# A nanobody against death-on-curing protein

Our target is death-on-curing protein from Alphaproteobacteria: MDEPAIQGRPYVNPPLQAVLDLHGELLAEHGGAPGIRDPGALEASLARPYQLIAYGDERLTIFDLGAAVCASVCRNHPFVDGNKRAAFVALGLVLGLNGFELDAAEREAADIILAFAAGTLTEEALRDWVANHAFDIG

Our starting nanobody, numbered straight along its chain, is: EVQLVESGGGLVQPGRSLTLSCAASGFTFSDYLAGWYRQAPGKQRELVAAIVNGLISYADSVKGRFTISRDNAKNSIYLQMNSLRPEDTALYYCAAMSWQSDYDEYWGQGTQVTVSS

Backbone model:
Amino acid sequence: MDEPAIQGRPYVNPPLQAVLDLHGELLAEHGGAPGIRDPGALEASLARPYQLIAYGDERLTIFDLGAAVCASVCRNHPFVDGNKRAAFVALGLVLGLNGFELDAAEREAADIILAFAAGTLTEEALRDWVANHAFDIG
Amino acid sequence: EVQLVESGGGLVQPGRSLTLSCAASGFTFSDYLAGWYRQAPGKQRELVAAIVNGLISYADSVKGRFTISRDNAKNSIYLQMNSLRPEDTALYYCAAMSWQSDYDEYWGQGTQVTVSS
């Protein structure tokens, strides 16, 4: 059984329950209808890093994985509401569990993700933004 | 009541210019991503231009010819359309999209732009 690895380190994926719990907390604090619209879509979105690792080259980074999960949640709309906020949570978990943190104002991150969701930003541009704003927790 | 009202469409010759306007009421545009989309007959709706705070985006087909701007005092956005081409013919929609809610998305009724000799 091969464990997933990226850049020579074991990769740690966000647990499904952690995303559910944090999404629920965000809705309780900031509003929106709770619930999961499509549990399979959520599972597929969180599985995206494993797909990329399986087929990716050695230049694949944590930032690629974080951006891909963020993009997948935005596209697949697994929750009833708050999918953009859930995408942000998922991005933060991919980075944090793997030794990184965003060094950007929360409003700036929100604007970038909103632009992606609206179709005004490509997934490649989202990844570049993540790579340029991620900070190694060293 | 939330409304987005587009204006400024019309029939123009190729190479000419038009300015589209979109006025919002019932909410504050500056808190949203605001944008222009268009739909030609038989085609899917496509992004033309959008603005959220300092981020501005254009479709490749309009870069260098169209300019989006926002006037917060008038709670409005504009699309300056220069060097118009027949392929720019479409119904142009103003739209606003919220960070907080996937259901907090507003669309205008559209204004027709026809570019023909």

Everything we say here about structure and binding comes from computed predictions, not from measurements.

## CDR2 and CDR3 beside the target's loops

We begin in the nanobody's CDR2, with S to G at position 57. This mutant's predicted affinity rises above that of the starting design. The serine rests against target T120 and hydrogen-bonds to its backbone, whereas the glycine only grazes it. Elsewhere, binder A50 eases away from T120, binder L47 meets target G119, and binder D102 reaches target H77. Removing a side chain may let the nanobody settle a little differently. We keep G57, and this mutant becomes our template, the best design so far and the one we build on.

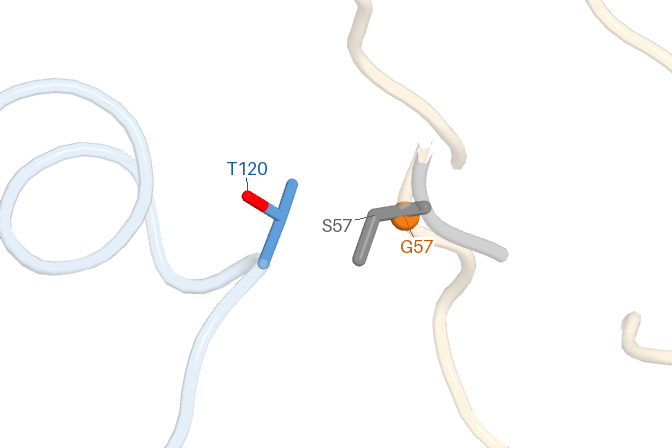
Here is S to G at position 57 beside target T120, with the old side chain in gray, the new residue in orange and the target in blue. Throughout, dashed lines are the polar contacts of just the one model drawn; the description keeps to bonds found in a majority of the models.

Given Y to L at position 103, in CDR3, the mutant is expected to surpass the template in binding. The tyrosine lies against target V80 and D81 and hydrogen-bonds to the V80 backbone. Leucine keeps just the packing against D81. Binder N53 gains packing on target D111, while binder Q100 loses its contact with target H30 and a hydrogen bond to target R85. These contacts don't readily explain the gain. L103 joins G57 in the template.

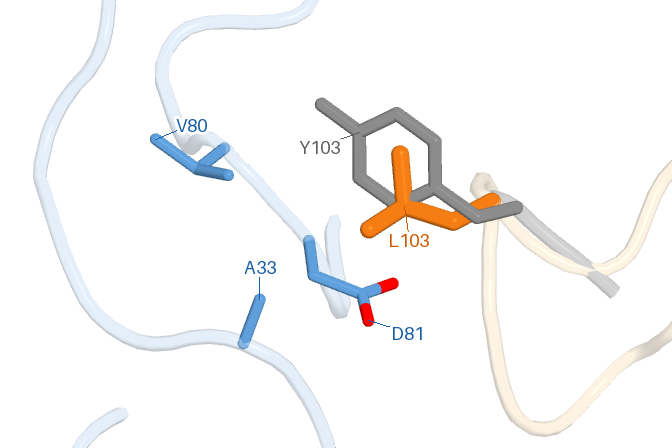
Y to L at position 103 is shown with target A33, V80 and D81.

## The surface around target A110 to A118

Now take W to F at position 99, also in CDR3. The sequence containing this change is predicted to bind about as tightly as the template. The tryptophan spreads across target K84, R85, F88, A110, I113 and L114, a surface of nonpolar groups and the long stems of basic side chains. Phenylalanine no longer reaches F88 or L114, and binder N53 loses its packing on target D111. A smaller aromatic ring apparently covers enough of this surface, but with nothing gained we keep W99.

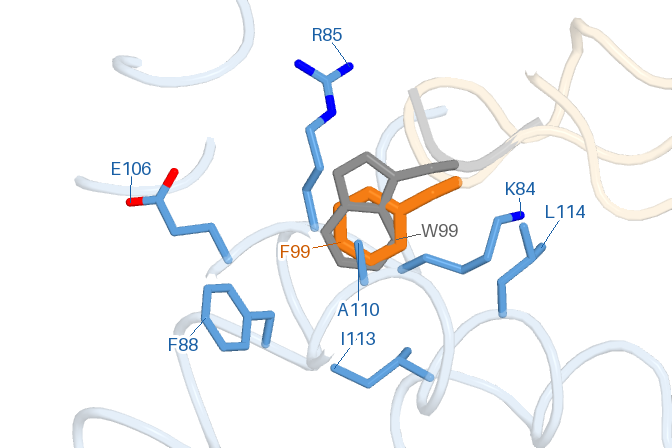
W to F at position 99 appears among target K84, R85, F88, A110, I113 and L114.

The next mutant pairs L to D at position 33, in CDR1, with L to G at position 55, in CDR2. Against the target, this form is predicted to perform far worse than the template. Binder L33 sits against target L114 and A118, but aspartate only brushes L114. Binder L55 covers target D111 and I112, while glycine makes no lasting contact. Binder V52 also slides from target D111 toward L114 and A115. Lost nonpolar packing is a likely cause, though we can't divide the blame between the changes. Both leucines stay.

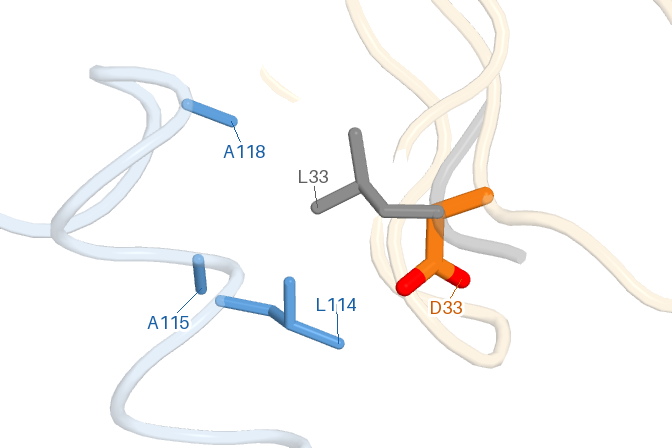
L to D at position 33 faces target L114, A115 and A118.

Suppose we combine L to K at position 55 with W to T at position 99. Per the model, this pair severely impairs recognition of the target. The mutant can't be placed reliably, so we have no new contacts to read. We can say that a charge replaces the leucine next to target I112, and that a small polar side chain replaces the ring spanning target F88, I113 and L114. Either could be costly, and we take neither forward.

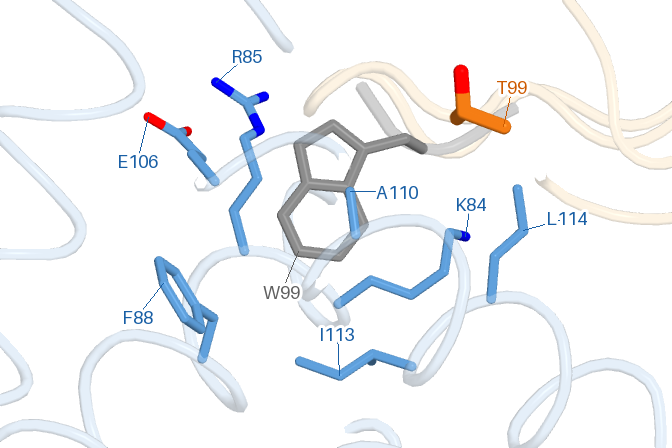
W to T at position 99, with the mutant laid onto the template's pose, is shown near target K84, R85, F88, I113 and L114.

## CDR3 along target D81 to R85

Here we make S to G at position 98 together with S to I at position 101. In this mutant, predicted recognition is much poorer than in the template. The backbone of binder S98 hydrogen-bonds to target K84, and binder S101 hydrogen-bonds to target D81. Both bonds give way to glancing contacts, although binder Q100 now leans on target H30. Glycine may loosen the loop, and isoleucine has no hydroxyl to offer a carboxylate, but this pair doesn't separate the two effects. We keep the serines.

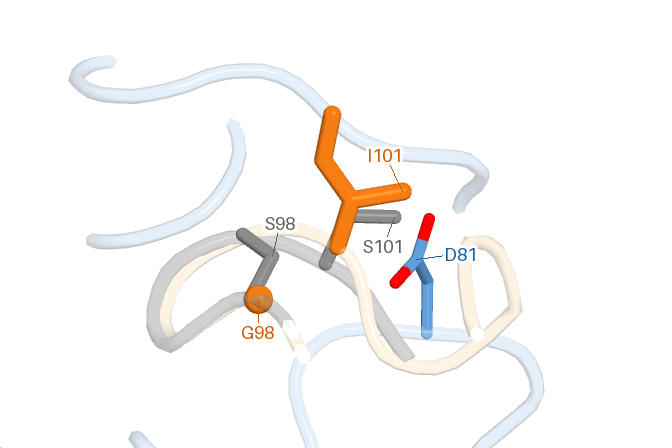
S to G at position 98 and S to I at position 101 are drawn with target D81.

What about S to N at position 101, on its own? The mutant's predicted affinity sinks far below the template's. Asparagine can donate hydrogen bonds, yet here it merely skims target G32 and D81, and the serine's bond to D81 is gone. Binder N53 also loses its packing on target D111. So polarity alone seems insufficient, and the donor probably needs serine's short reach. S101 stays.

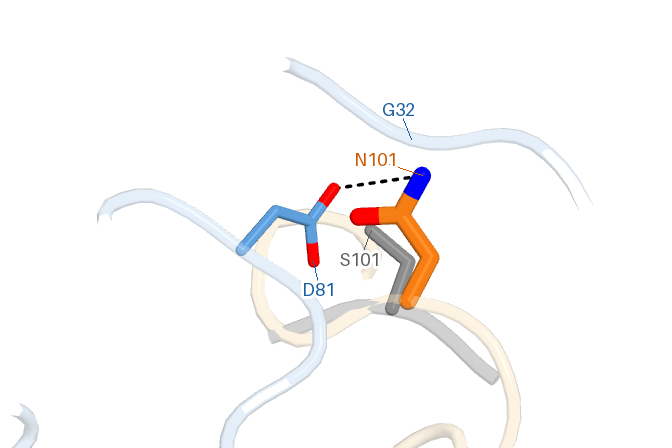
S to N at position 101 sits beside target G32 and D81.

Given Q to Y at position 100, the mutant is expected to roughly equal the template in binding. The glutamine holds target R85 through a backbone hydrogen bond. Tyrosine preserves that bond and lays its ring against target H30 and R85. Notice that added contact need not improve the prediction, perhaps because the backbone is doing the useful work here. The template keeps Q100.

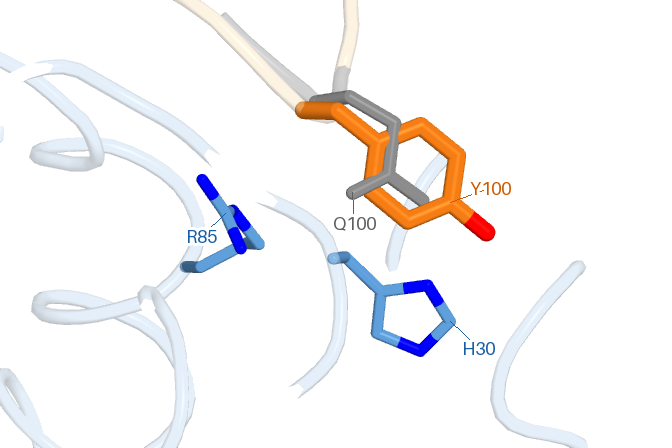
Q to Y at position 100 is shown with target H30 and R85.

Next door, we try W to R at position 99. The sequence containing this change is predicted to bind far more loosely than the template. The tryptophan's broad packing has no dependable counterpart to examine, because the mutant's position on the target is uncertain. Arginine would bring a positive charge close to target K84 and R85 and cover the nonpolar surface poorly. With phenylalanine tolerated, we can infer a preference for an uncharged aromatic ring. W99 remains.

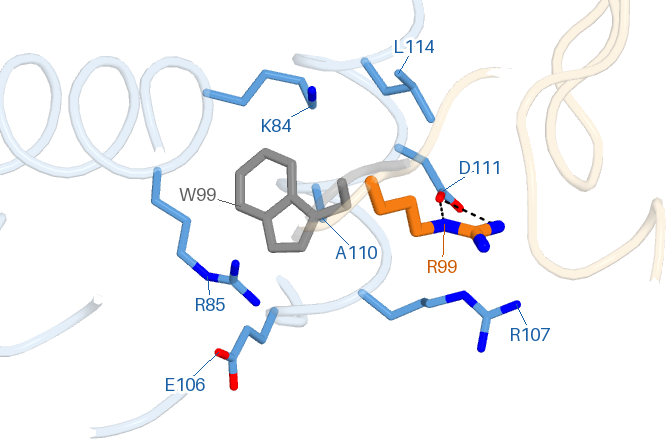
W to R at position 99 appears with target K84, R85, E106, R107, A110, D111 and L114.

## Polar contacts in CDR2 and CDR3

Back in CDR2, we make N to Y at position 53. Against the target, this form is modelled as performing much worse than the template. The asparagine both touches target D111 and hydrogen-bonds to it. Tyrosine still touches D111 but makes no bond. A compact amide seems well placed for that carboxylate, whereas tyrosine probably carries its hydroxyl too far out. We keep N53.

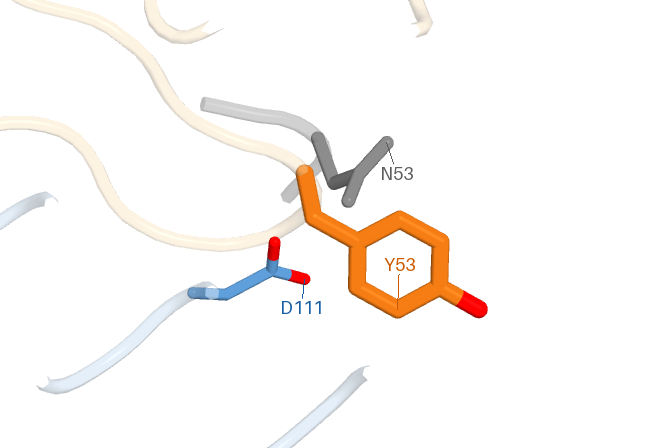
N to Y at position 53 is drawn next to target D111.

Now we join N to F at position 53 with S to D at position 101. Per the model, these changes greatly weaken recognition, and no trustworthy arrangement of the complex emerges. In the template, binder N53 bonds to target D111 and binder S101 to target D81. Phenylalanine's side chain cannot make the first bond, and aspartate would set one acid against another at the second. Both are plausible causes, and neither change is kept.

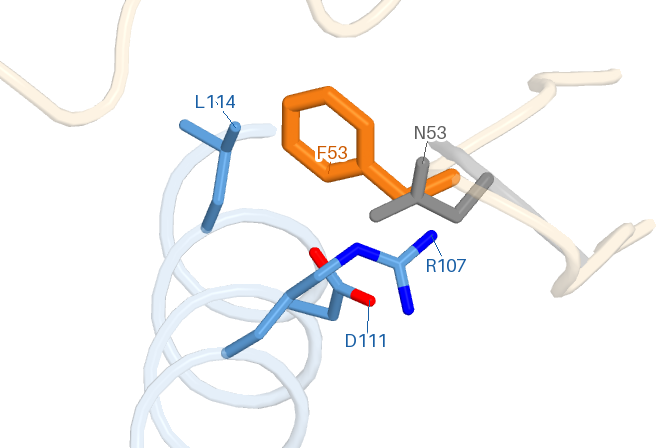
N to F at position 53 is shown with target R107, D111 and L114.

Consider D to Y at position 102, in CDR3. In this mutant, computed recognition is far poorer than in the template. The aspartate forms a salt bridge with target K84 and hydrogen-bonds to target N83 and the backbone of G82 and N83. It also lies against target H77, and its own backbone bonds to target D81, despite their like charges. The tyrosine mutant can't be positioned with confidence. Presumably a bulky neutral ring cannot stand in for a small carboxylate in that network. D102 stays.

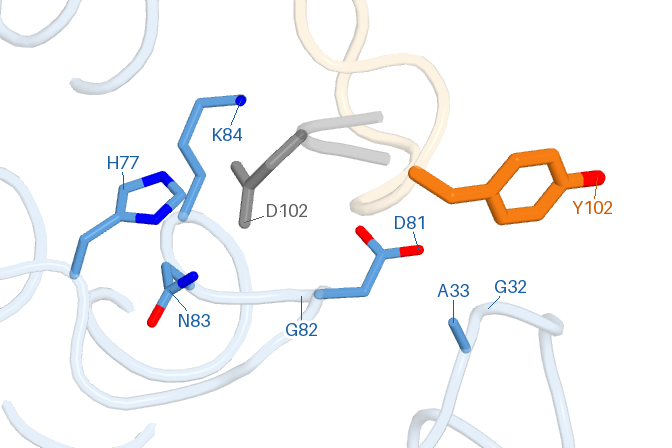
D to Y at position 102, with the mutant laid onto the template's pose, appears among target H77, D81, G82, N83 and K84.

## Across the three binding loops

In CDR2, we pair A to Y at position 50 with G to T at position 57. This mutant's predicted affinity drops far below the template's. Both of the template's small residues just brush target T120, and the mutant gives us no reliable structure to compare. Larger side chains may crowd that target loop. This would fit the earlier preference for glycine over serine, though the tyrosine alone could be responsible. We retain A50 and G57.

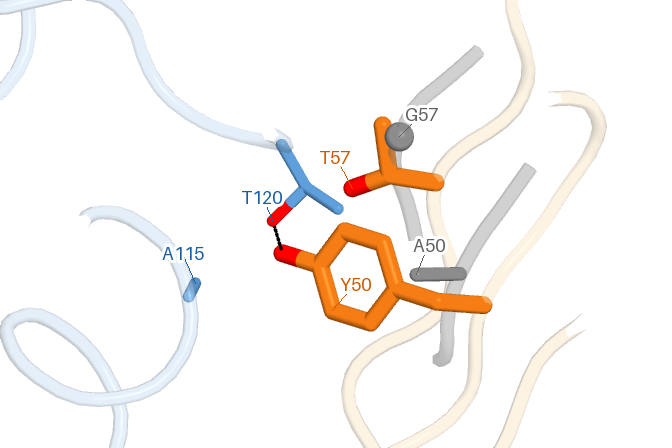
A to Y at position 50 and G to T at position 57 are shown with target A115 and T120.

Given L to E at position 33, in CDR1, the mutant is expected to fall far short of the template in binding. Leucine contacts target L114 and A118, while glutamate keeps only L114. Binder V52 picks up target L114 and A115, and binder L55 comes away from target D111 and I112. Like the earlier mutant carrying aspartate here, this suggests that an acid suits this nonpolar patch poorly, and now we see it with no second change. L33 stays.

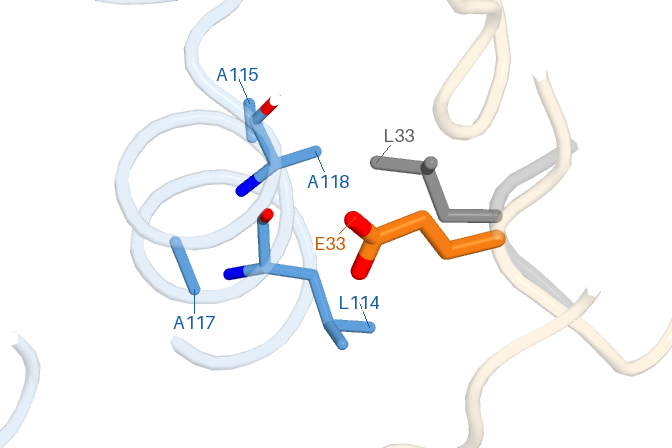
L to E at position 33 faces target L114, A115, A117 and A118.

We return to CDR3 for S to D at position 101, this time alone. The sequence containing it is predicted to bind much more loosely than the template. The serine's hydrogen bond to target D81 is replaced by two negative charges close together, which probably repel. Neither isoleucine, asparagine nor aspartate reproduces that bond, so its loss is a plausible common thread. We keep S101.

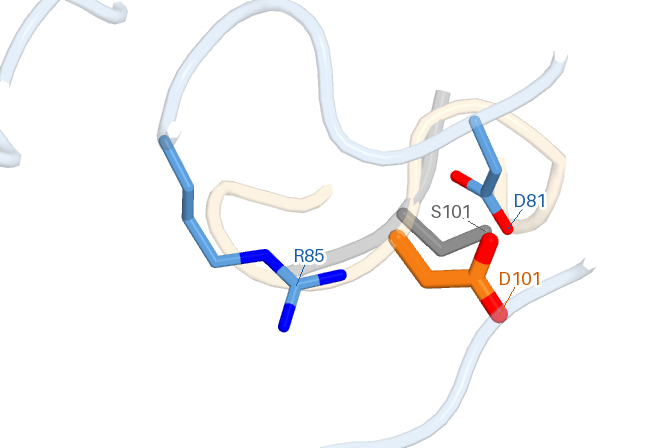
S to D at position 101 is drawn with target D81 and R85.

Now we combine Y to R at position 32, in CDR1, with Q to Y at position 100, in CDR3. Against the target, this form is predicted to perform better than the template. Binder Y100 again keeps the backbone bond to target R85 and adds packing on target H30 and R85. At binder position 32, neither residue touches the target consistently. Since Y100 alone comes out level, the gain seems to need R32, by itself or together with Y100, but the contacts don't tell us why. Both changes enter the template.

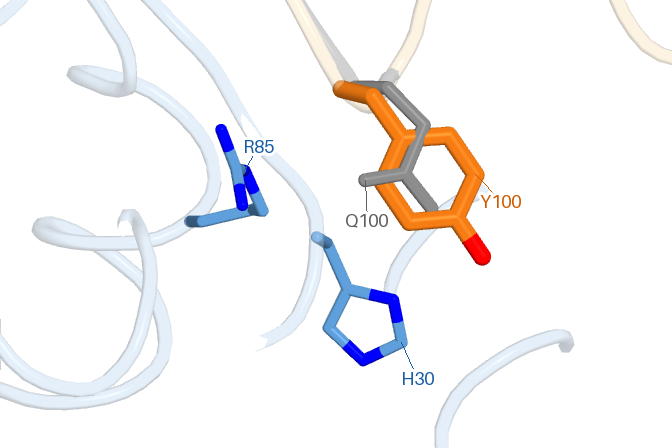
Q to Y at position 100 appears beside target H30 and R85.

On this template we make V to M at position 52, in CDR2. Per the model, the change sharply impairs recognition of the target. Valine rests against target D111, and methionine reaches target L114 as well. But look at the neighbors: binder N53 loses its packing on D111, and binder L55 loses target D111 and I112. The longer side chain appears to win its own contact by displacing the rest of the loop. We keep V52.

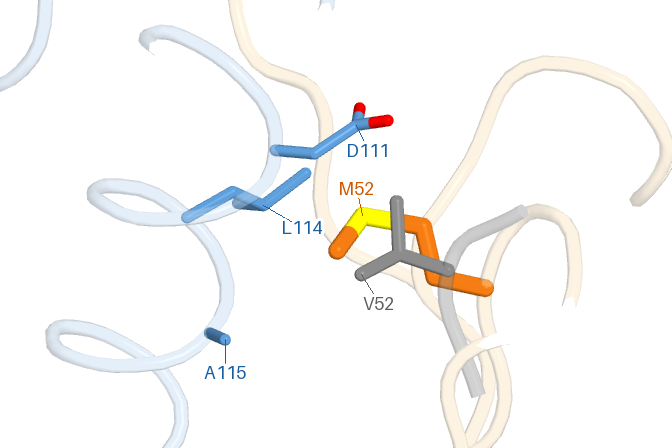
V to M at position 52 is shown with target D111, L114 and A115.

## The whole interface

Our best design overall carries Y to R at position 32, S to G at position 57, Q to Y at position 100 and Y to L at position 103. It is predicted to bind far better than the starting nanobody, and its interface is modelled with confidence.

Here is its sequence: EVQLVESGGGLVQPGRSLTLSCAASGFTFSDRLAGWYRQAPGKQRELVAAIVNGLIGYADSVKGRFTISRDNAKNSIYLQMNSLRPEDTALYYCAAMSWYSDLDEYWGQGTQVTVSS

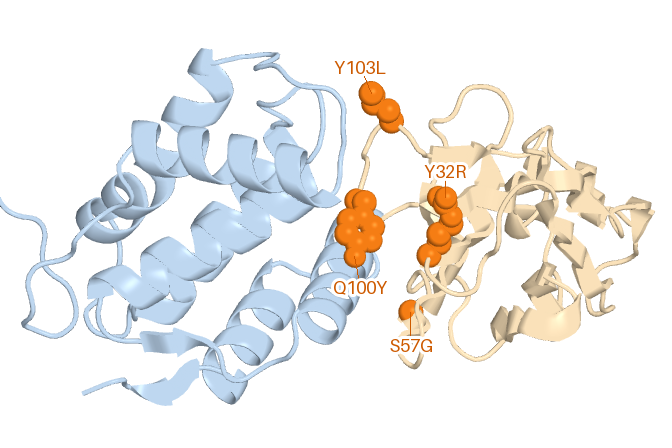
The whole final complex shows the target in pale blue and the nanobody in pale orange, with side chains that differ from the start as orange spheres.

So what does this target want? In CDR3, the predictions favor an aromatic ring at position 99, either W or F, over the surface around target A110 and I113. They favor serine at 101 to bond with target D81, and aspartate at 102 to engage target G82, N83 and K84.

Along the target's helix, they favor leucine at binder position 33 against target L114 and A118, a compact valine at 52, and asparagine at 53 to bond with target D111. Binder L55 adds packing on target I112, though it is never changed alone. In the framework, binder Y37 bonds to the backbone of target A118, and binder L47 lies against target G119 and T120. Near T120, the predictions favor glycine at 57 and perhaps a small residue at 50. They also favor binder L103 and the pairing of R32 with Y100, for reasons the contacts leave open.

What they disfavor is an acid at binder position 33 or 101, arginine at 99, and larger side chains that disturb the packing around 52 or give up the hydrogen bonds at 53, 101 and 102.